# Reading a Charged Helix End: An Antibody Against a Nucleoid-Associated Protein

The most distinctive residue of this site is a glutamate at the point where a helix gives way to a strand. Lysines and further glutamates crowd around it, so a binder meets both charges within a few residues, with greasy side chains close by. The target is nucleoid-associated protein A2V71_04020, from Bacteria candidate phyla. The binder is an antibody Fv, a paired heavy and light variable domain. Every pose and every ranking below was computed; none was measured.

Target sequence: MFDKAKQLYGLQKKARAIQKELKETEVEAKAANGLVSVVFNGEQHIQEVLIDESLLKPENKRDLEKALQQCVAEAISRVQAIASEKMKAIAGDLNIPGM

Starting antibody: VH: QVQLPESGPRLVKPSETLSLTCSVSGESRGRRRIKITWIRQHPGKGLEWIGNIRYNGDTDYSPSLKTRLTISIDTSKNQFYLRLNSATAADTAVYYCARFLVYYNGGIYIPTSVDVWGQGTTVTVSS VL: DIVMTQSPLSLPVTPGEPASISCRSSQSLLSFFGLYRLDWYLQKPGQSPQLLIYLASKRLSGVPDRFSGSGSGTYFTLKISRVEAEDVGVYYCMQSVEDPPTFGQGTKVEIK

The two are predicted to dock like this:
């Protein structure tokens, strides 16, 4: 009983530390030779979108749409891969009693 | 390059509020990634973490100080503030303002470690 | 809170000789990203602390290569391969793997 409660408290504390670490971690993806960029945090929340003013013309619409799609897809893919890969460490702690 | 001078009254009476300002200059990194910490050093003792603030206003407070502590930011002035209510002699210390290093690896930015410190300001709480 | 214990607390040194300081934590300092969030700071007499080593083993730009950090888990070491007179001061380790960040008690390094 007490050992399980102590273990649960330790897991909750680790989970909070991980979530804070993810919230503060950022991934930046760029496209269109650096003229388009997006930033996501480790919780997959968008933080920033930057578009160079040179792309804000009607003739650049399709190129801008492609660049944004590429940036968002790349940033999300990186964040998801990081989260998935690293969560295995904490899951391993849960599956090995007494650790 | 980056400087974080601390300022404020050097003498504070017991029960009054300890108030300090940190003025940040020379920062070349994106403002979104700025994370500032307050750390103090008691006479003849080691270092004690007080709290953090990010540029968006998110804070973390030391549990032992949380009930008396407010950390805030004025983004228009690039100034960060420390307020510690109900001061006692135990709050006598050198107070440092400092910033976090942002570690970069493989397209990932992680704030860690305290790489630039202000010069520190001594605050004495005494009648 | 994670307790950080430094050894020794006082370290008299002879210039040109090696020096070693250890730091032990009450819990592992391994973060989610697989990094040990353990820093080493030097506070020279009359100065603010300055970062030497971050993430257990990474030397901050501008720090002489005679300083090196190592360790894992709960035990970490700062080594100075050849002590110089400018290296005197108090050395602190700090963990930032979980809040509150905590410091060791300090190791005073001074010339004998």
């Amino acid at each position: 009983m007490f050992d399980k409660a102590k273990q649960l408290y330790g897991l909750q504390k680790k989970a909070r530390a991980i979530q804070k670490e993810l919230k503060e971690t950022e991934v930046e993806a760029k496209a269109a030779n650096g003229l388009v960029s997006v930033v996501f945090n480790g919780e997959q929340h968008i933080q920033e979108v930057l578009i160079d003013e040179s792309l804000l013309k009607p003739e650049n619409k399709r190129d801008l749409e492609k660049a944004l799609q590429q940036c968002v897809a790349e940033a999300i893919s990186r964040v998801q891969a990081i989260a998935s890969e690293k969560m295995k460490a904490i899951a391993g702690d849960l599956n090995i009693p007494g650790m | 390059q980056v400087q974080l001078p601390e300022s404020g009254p050097r003498l504070v009476k017991p029960s009054e509020t300890l108030s300090l300002t940190c003025s940040v200059s020379g920062e070349s990194r994106g403002r979104r990634r700025i994370k500032i910490t307050w750390i103090r050093q008691h006479p003849g003792k080691g270092l004690e973490w007080i709290g953090n603030i990010r540029y968006n206003g998110d804070t973390d407070y030391s549990p032992s100080l949380k009930t008396r502590l407010t950390i805030s930011i004025d983004t228009s002035k690039n100034q960060f503030y420390l307020r510690l209510n109900s001061a006692t002699a135990a709050d006598t210390a050198v107070y440092y303002c400092a910033r976090f290093l942002v570690y970069y690896n493989g397209g990932i930015y992680i704030p860690t470690s305290v790489d630039v410190w202000g010069q520190g300001t001594t605050v004495t709480v005494s009648s | 809170d994670i307790v950080m214990t430094q050894s020794p607390l006082s370290l008299p040194v002879t210039p040109g000789e090696p020096a070693s300081i250890s730091c032990r934590s009450s819990q592992s300092l391994l973060s989610f990203f697989g990094l040990y969030r353990l820093d080493w700071y030097l506070q020279k007499p009359g100065q603010s602390p300055q970062l030497l080593i971050y993430l257990a083993s990474k030397r901050l730009s501008g720090v002489p290569d005679r300083f090196s950090g190592s360790g894992s888990g709960t035990y970490f070491t700062l080594k100075i391969s050849r002590v110089e007179a400018e290296d005197v001061g108090v050395y602190y380790c700090m963990q930032s793997v979980e809040d509150p960040p905590t410091f060791g008690q300090g190791t005073k390094v001074e010339i004998k």

Residues are numbered straight along each chain. The prefixes H: and L: mark the antibody's heavy and light chains; residues without a prefix belong to the target. The glutamate above is E24. In the starting pose, H:K35 formed a salt bridge with it, H:R32 and H:R33 paired with E26, and L:R37 paired with E21. H:D58 and H:D60 answered K23 and K20, while L:F32 and L:F33 supplied nonpolar surface. The parent is always the best design so far.

## The charged rim: CDR-H2, CDR-L1 and CDR-H1

Trial 1 was the swap H:R54->Y in CDR-H2, and it was predicted to be tolerated, with no real change. The arginine had rested against E24; the tyrosine did the same and added a hydrogen bond to it. A polar aromatic ring probably replaced one adequate contact with another. The parent stayed as it was.

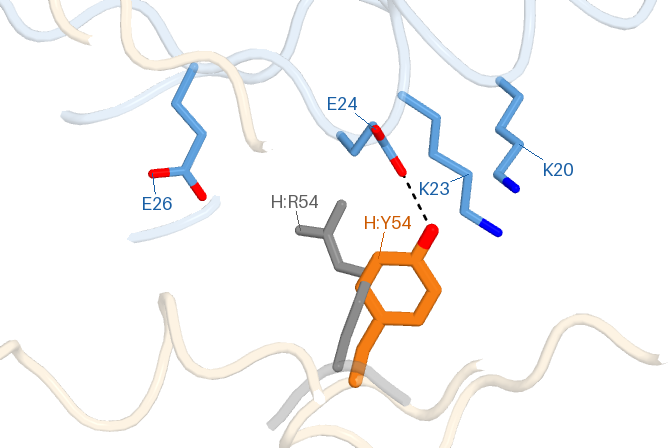
The H:R54->Y swap near target residues K20, K23, E24 and E26, with the old side chain in gray, the new one in orange and the target in blue. Here and below, any dashes link polar atoms that lie close in one sampled model; some don't hold up in repeat predictions, and the text doesn't count them.

Trial 2 tested L:R37->I in CDR-L1, which underperformed the parent in silico. L:R37 had formed a salt bridge with E21, whereas the isoleucine kept no steady contact with the target. An uncharged side chain cannot pair with a glutamate, which likely explains the drop. The swap was not kept.

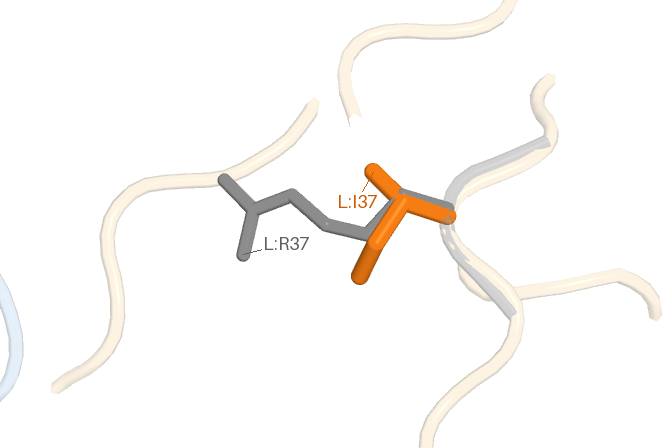
The L:R37->I swap, with the old binder laid onto the new pose; no target residue is close enough to be drawn.

Trial 3 made the swap H:K35->R in CDR-H1, and the modelled interface deteriorated. The lysine had paired with E24 while sitting near the like-charged K20. Arginine carries the same charge, yet its pose could not be predicted with confidence, so the contacts do not explain the result. The parent still stood.

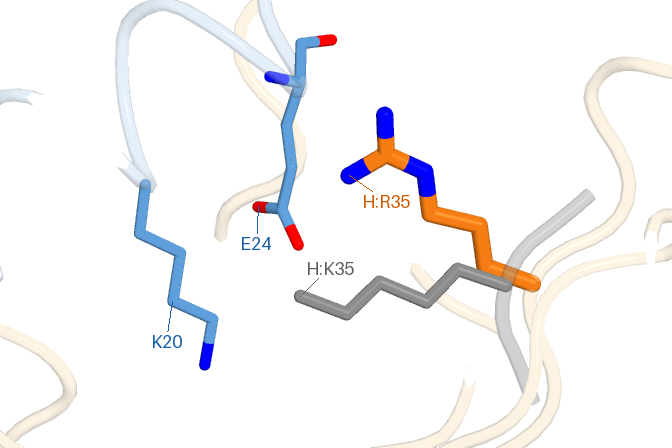
The H:K35->R swap, laid onto the earlier design's pose, near target residues K20 and E24.

## The tip of CDR-L1

Trial 4, L:F33->L, outperformed the parent in silico and became the new parent. The phenylalanine had packed against E21, T25 and I82. Leucine held on to E21 and T25, lost I82, and its backbone now hydrogen-bonded to E21. A smaller side chain that is still nonpolar may simply have fitted better here.

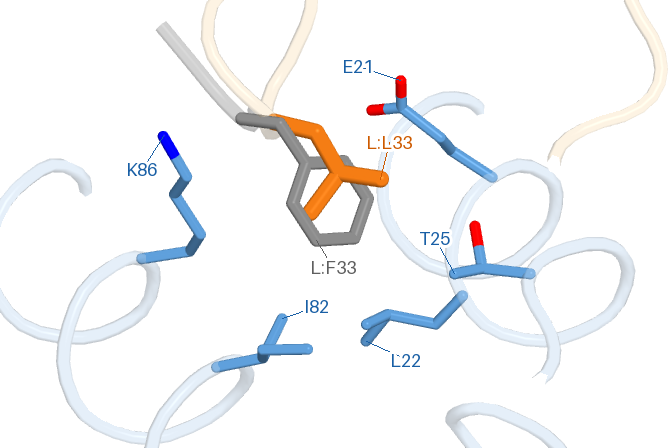
The L:F33->L swap near target residues E21, L22, T25, I82 and K86.

Trial 5 put a charge next door with L:F32->E, and predicted affinity fell sharply. In the parent, L:F32 packed on I18, L22 and K86. The glutamate lay against K14, A17 and I18 instead, and the whole pose shifted, although the backbone hydrogen bonds to E21 and K86 survived. A charged group is probably a poor match for this partly greasy surface. The parent was retained.

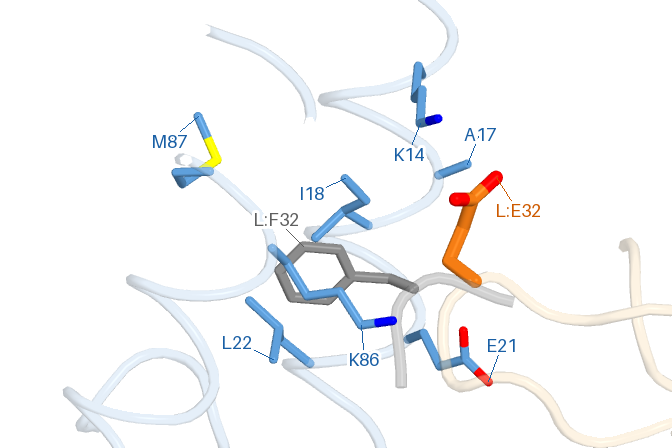
The L:F32->E swap near target residues K14, A17, I18, E21, L22, K86 and M87.

Trial 6 tried L:F32->N, a polar but uncharged side chain at the same position, and this too was predicted to be severely damaging. Both backbone hydrogen bonds remained, but of the packing only I18 was left. Lost nonpolar contact is the likely reason, since asparagine is small and polar. The parent did not change.

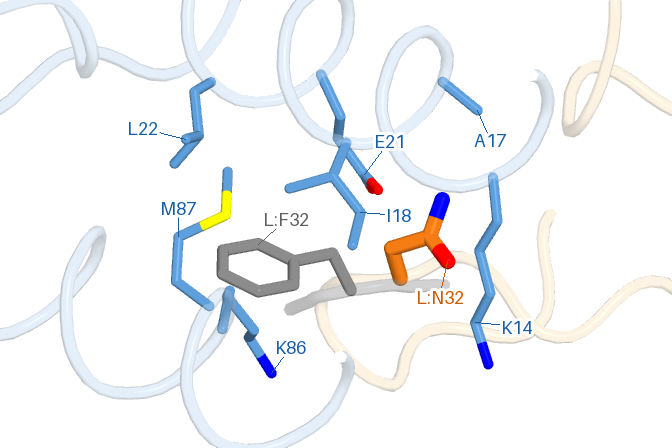
The L:F32->N swap near target residues K14, A17, I18, E21, L22, K86 and M87.

## CDR-H2 again, and the rest of CDR-L1

Trial 7 swapped H:D60->W in CDR-H2, and predicted affinity held level. The aspartate had formed a salt bridge with K20 while lying close to the like-charged E24. Tryptophan gave up that pairing and packed on both residues; H:R54 also lost its salt bridge with E24. The broad aromatic surface may have made up for the missing charge. The parent remained in place.

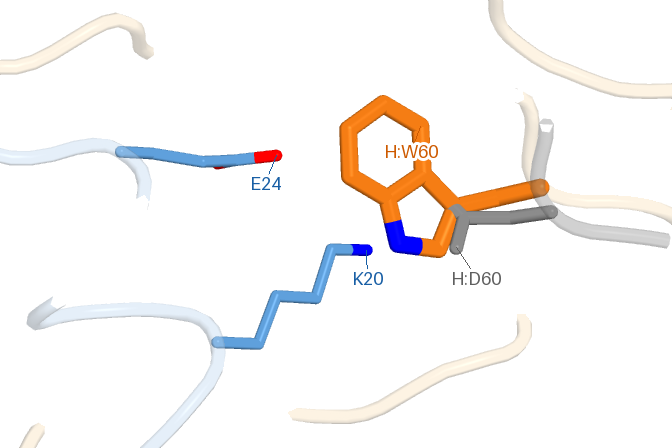
The H:D60->W swap near target residues K20 and E24.

Trial 8 returned to CDR-L1 with L:L33->T, and the modelled interface deteriorated. Leucine's packing on E21 and T25 disappeared, leaving a hydrogen bond to E21. Threonine is smaller and more polar, so it probably offered too little nonpolar surface. The parent kept its leucine.

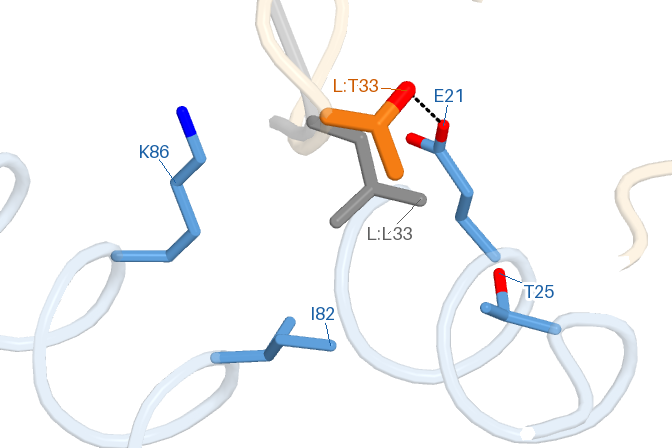
The L:L33->T swap near target residues E21, T25, I82 and K86.

Trial 9, L:F32->M, was predicted to be tolerated, ranking level with the parent. Methionine still packed on I18 and K86, exchanged L22 for A89, and kept the backbone hydrogen bond to E21 but not the one to K86. Long and nonpolar, it seems able to stand in for the phenylalanine. With no gain, it was not carried forward.

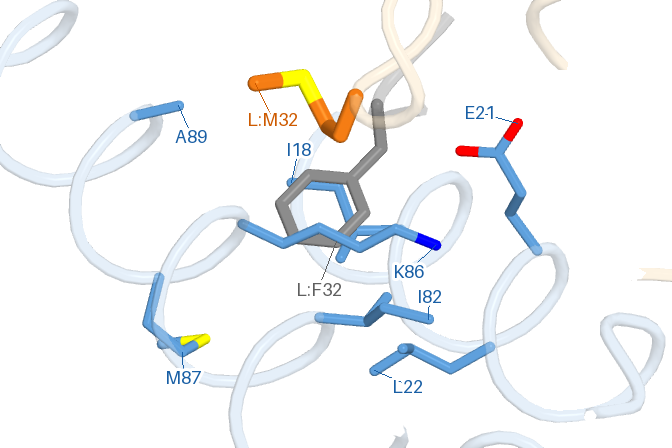
The L:F32->M swap near target residues I18, E21, L22, I82, K86, M87 and A89.

Trial 10 examined L:R37->F, which fell far behind the parent in silico. The arginine had both packed on E21 and formed a salt bridge with it; the phenylalanine kept only the packing. As with isoleucine at this position, the missing positive charge is the likeliest cause. L:R37 stayed.

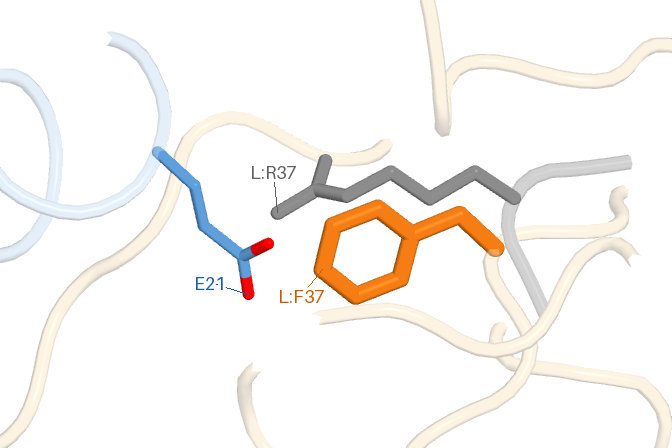
The L:R37->F swap near target residue E21.

## CDR-L3 and the CDR-L1 tip

Trial 11 cut a side chain away with L:D99->G in CDR-L3, and the predicted ranking barely moved. L:D99 had packed on K20 and formed a salt bridge with it. Glycine lost both, though its backbone hydrogen-bonded to K13. The K20 pairing therefore appears dispensable here, perhaps because H:D60 also answers that lysine. The parent was unchanged.

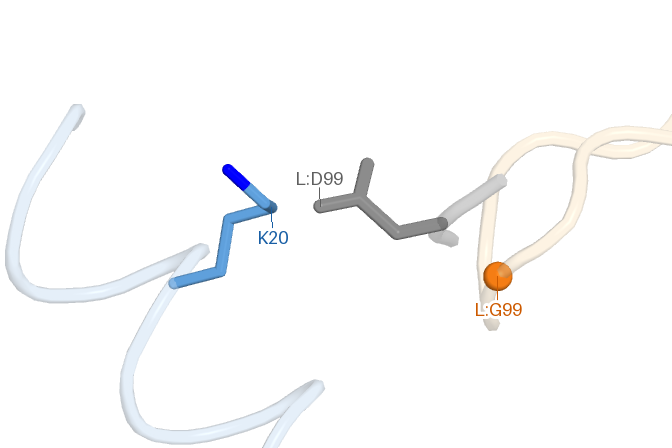
The L:D99->G swap near target residue K20.

Trial 12 made the swap L:L33->H, and it was predicted to be strongly damaging. Histidine kept packing on T25 and hydrogen-bonded to it, but its contacts with E21 were gone. The pose shifted, and L:E98 lost its salt bridge with K13. A polar ring seems ill suited to a spot where leucine did well. The parent held.

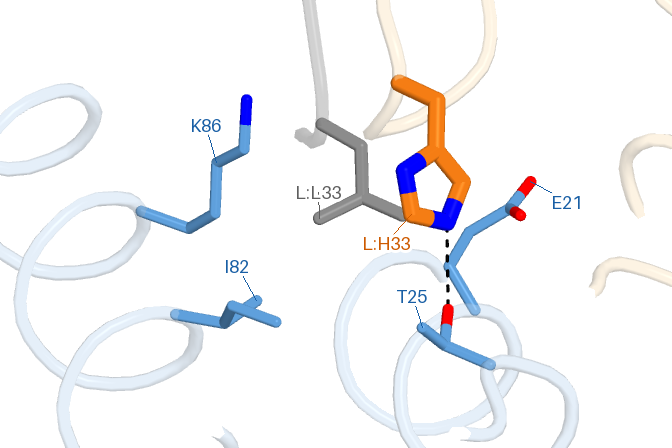
The L:L33->H swap near target residues E21, T25, I82 and K86.

## CDR-H3 beside E24, and CDR-H2 once more

Trial 13 placed a charge in CDR-H3 with H:P111->R, and it performed on a par with the parent in silico. Proline had only packed on E24. Arginine packed there too, added a backbone-to-backbone hydrogen bond, and formed salt bridges with E24 and E26. Why such added pairing brought no predicted gain is not clear from the contacts. The proline stayed.

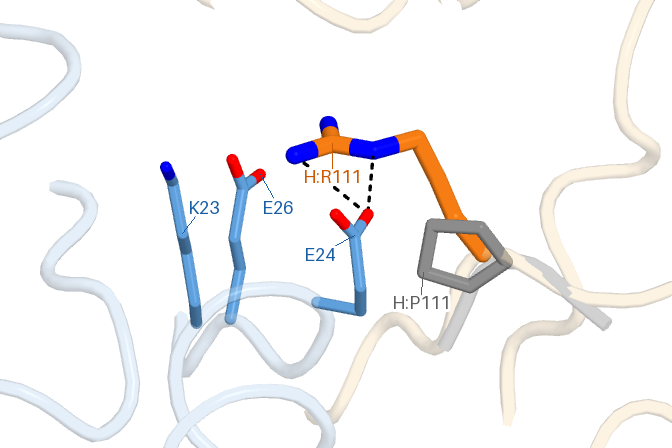
The H:P111->R swap near target residues K23, E24 and E26.

Trial 14, H:P111->L, improved the modelled interface and set a new parent. Leucine packed on E24 and made the same backbone hydrogen bond, while H:R32 gained packing on E26 and H:R54 lost its salt bridge with E24. The arginine variant had that backbone bond as well, so the bond alone cannot account for the gain; leucine's uncharged, nonpolar side chain may matter.

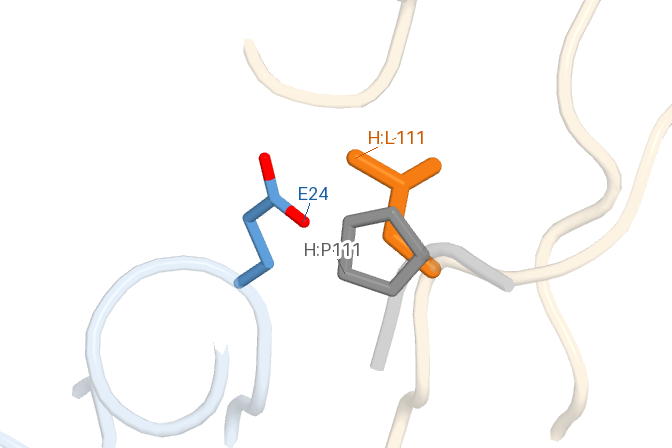
The H:P111->L swap near target residue E24, with the old binder laid onto the new pose.

Trial 15 revisited CDR-H2 with H:D60->Q, and predicted affinity was essentially unchanged. The salt bridge with K20 became a hydrogen bond plus packing, while L:E98 lost its salt bridge with K13. A polar, uncharged side chain can still engage a lysine, which may be why the swap was tolerated. The parent stood.

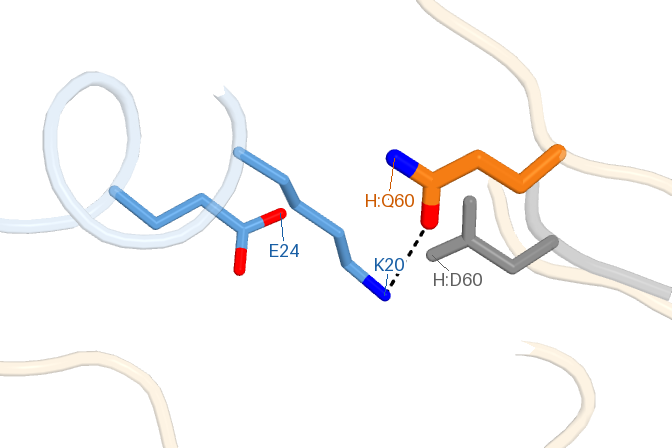
The H:D60->Q swap near target residues K20 and E24.

## The best design and what this target wants

The best design overall combined L:F33->L + H:P111->L, and it was predicted to outperform the starting antibody by a wide margin.

VH: QVQLPESGPRLVKPSETLSLTCSVSGESRGRRRIKITWIRQHPGKGLEWIGNIRYNGDTDYSPSLKTRLTISIDTSKNQFYLRLNSATAADTAVYYCARFLVYYNGGIYILTSVDVWGQGTTVTVSS VL: DIVMTQSPLSLPVTPGEPASISCRSSQSLLSFLGLYRLDWYLQKPGQSPQLLIYLASKRLSGVPDRFSGSGSGTYFTLKISRVEAEDVGVYYCMQSVEDPPTFGQGTKVEIK

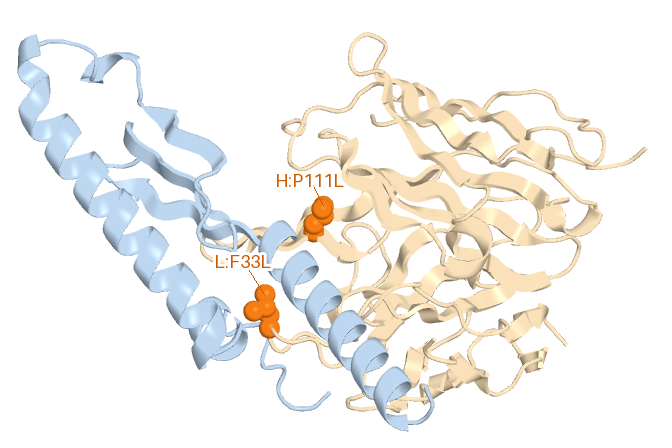
The whole final complex, with the target in pale blue, the binder in pale orange and the side chains that differ from the start as orange spheres.

The predictions favor a binder that answers E21 with a positive charge: at L:37, arginine outranked both isoleucine and phenylalanine. They favor a sizeable nonpolar side chain at L:32, beside I18, where phenylalanine and methionine ranked level and glutamate and asparagine fell far behind. At L:33 they favor leucine, ahead of the bulkier phenylalanine and well ahead of polar threonine and histidine.

Next to E24, leucine was the best choice tried at H:111, and extra positive charge there earned nothing. Lysine is the safer choice at H:35, though the reason is unresolved. H:54, H:60 and L:99 look forgiving, since each swap tried there left the ranking level. H:R32, H:R33, H:D58 and L:E98 also form salt bridges in the final model, but no swap tested them, so their importance is still an inference. Above all, the predictions advise against polar side chains at the CDR-L1 tip and against removing the charge that faces E21.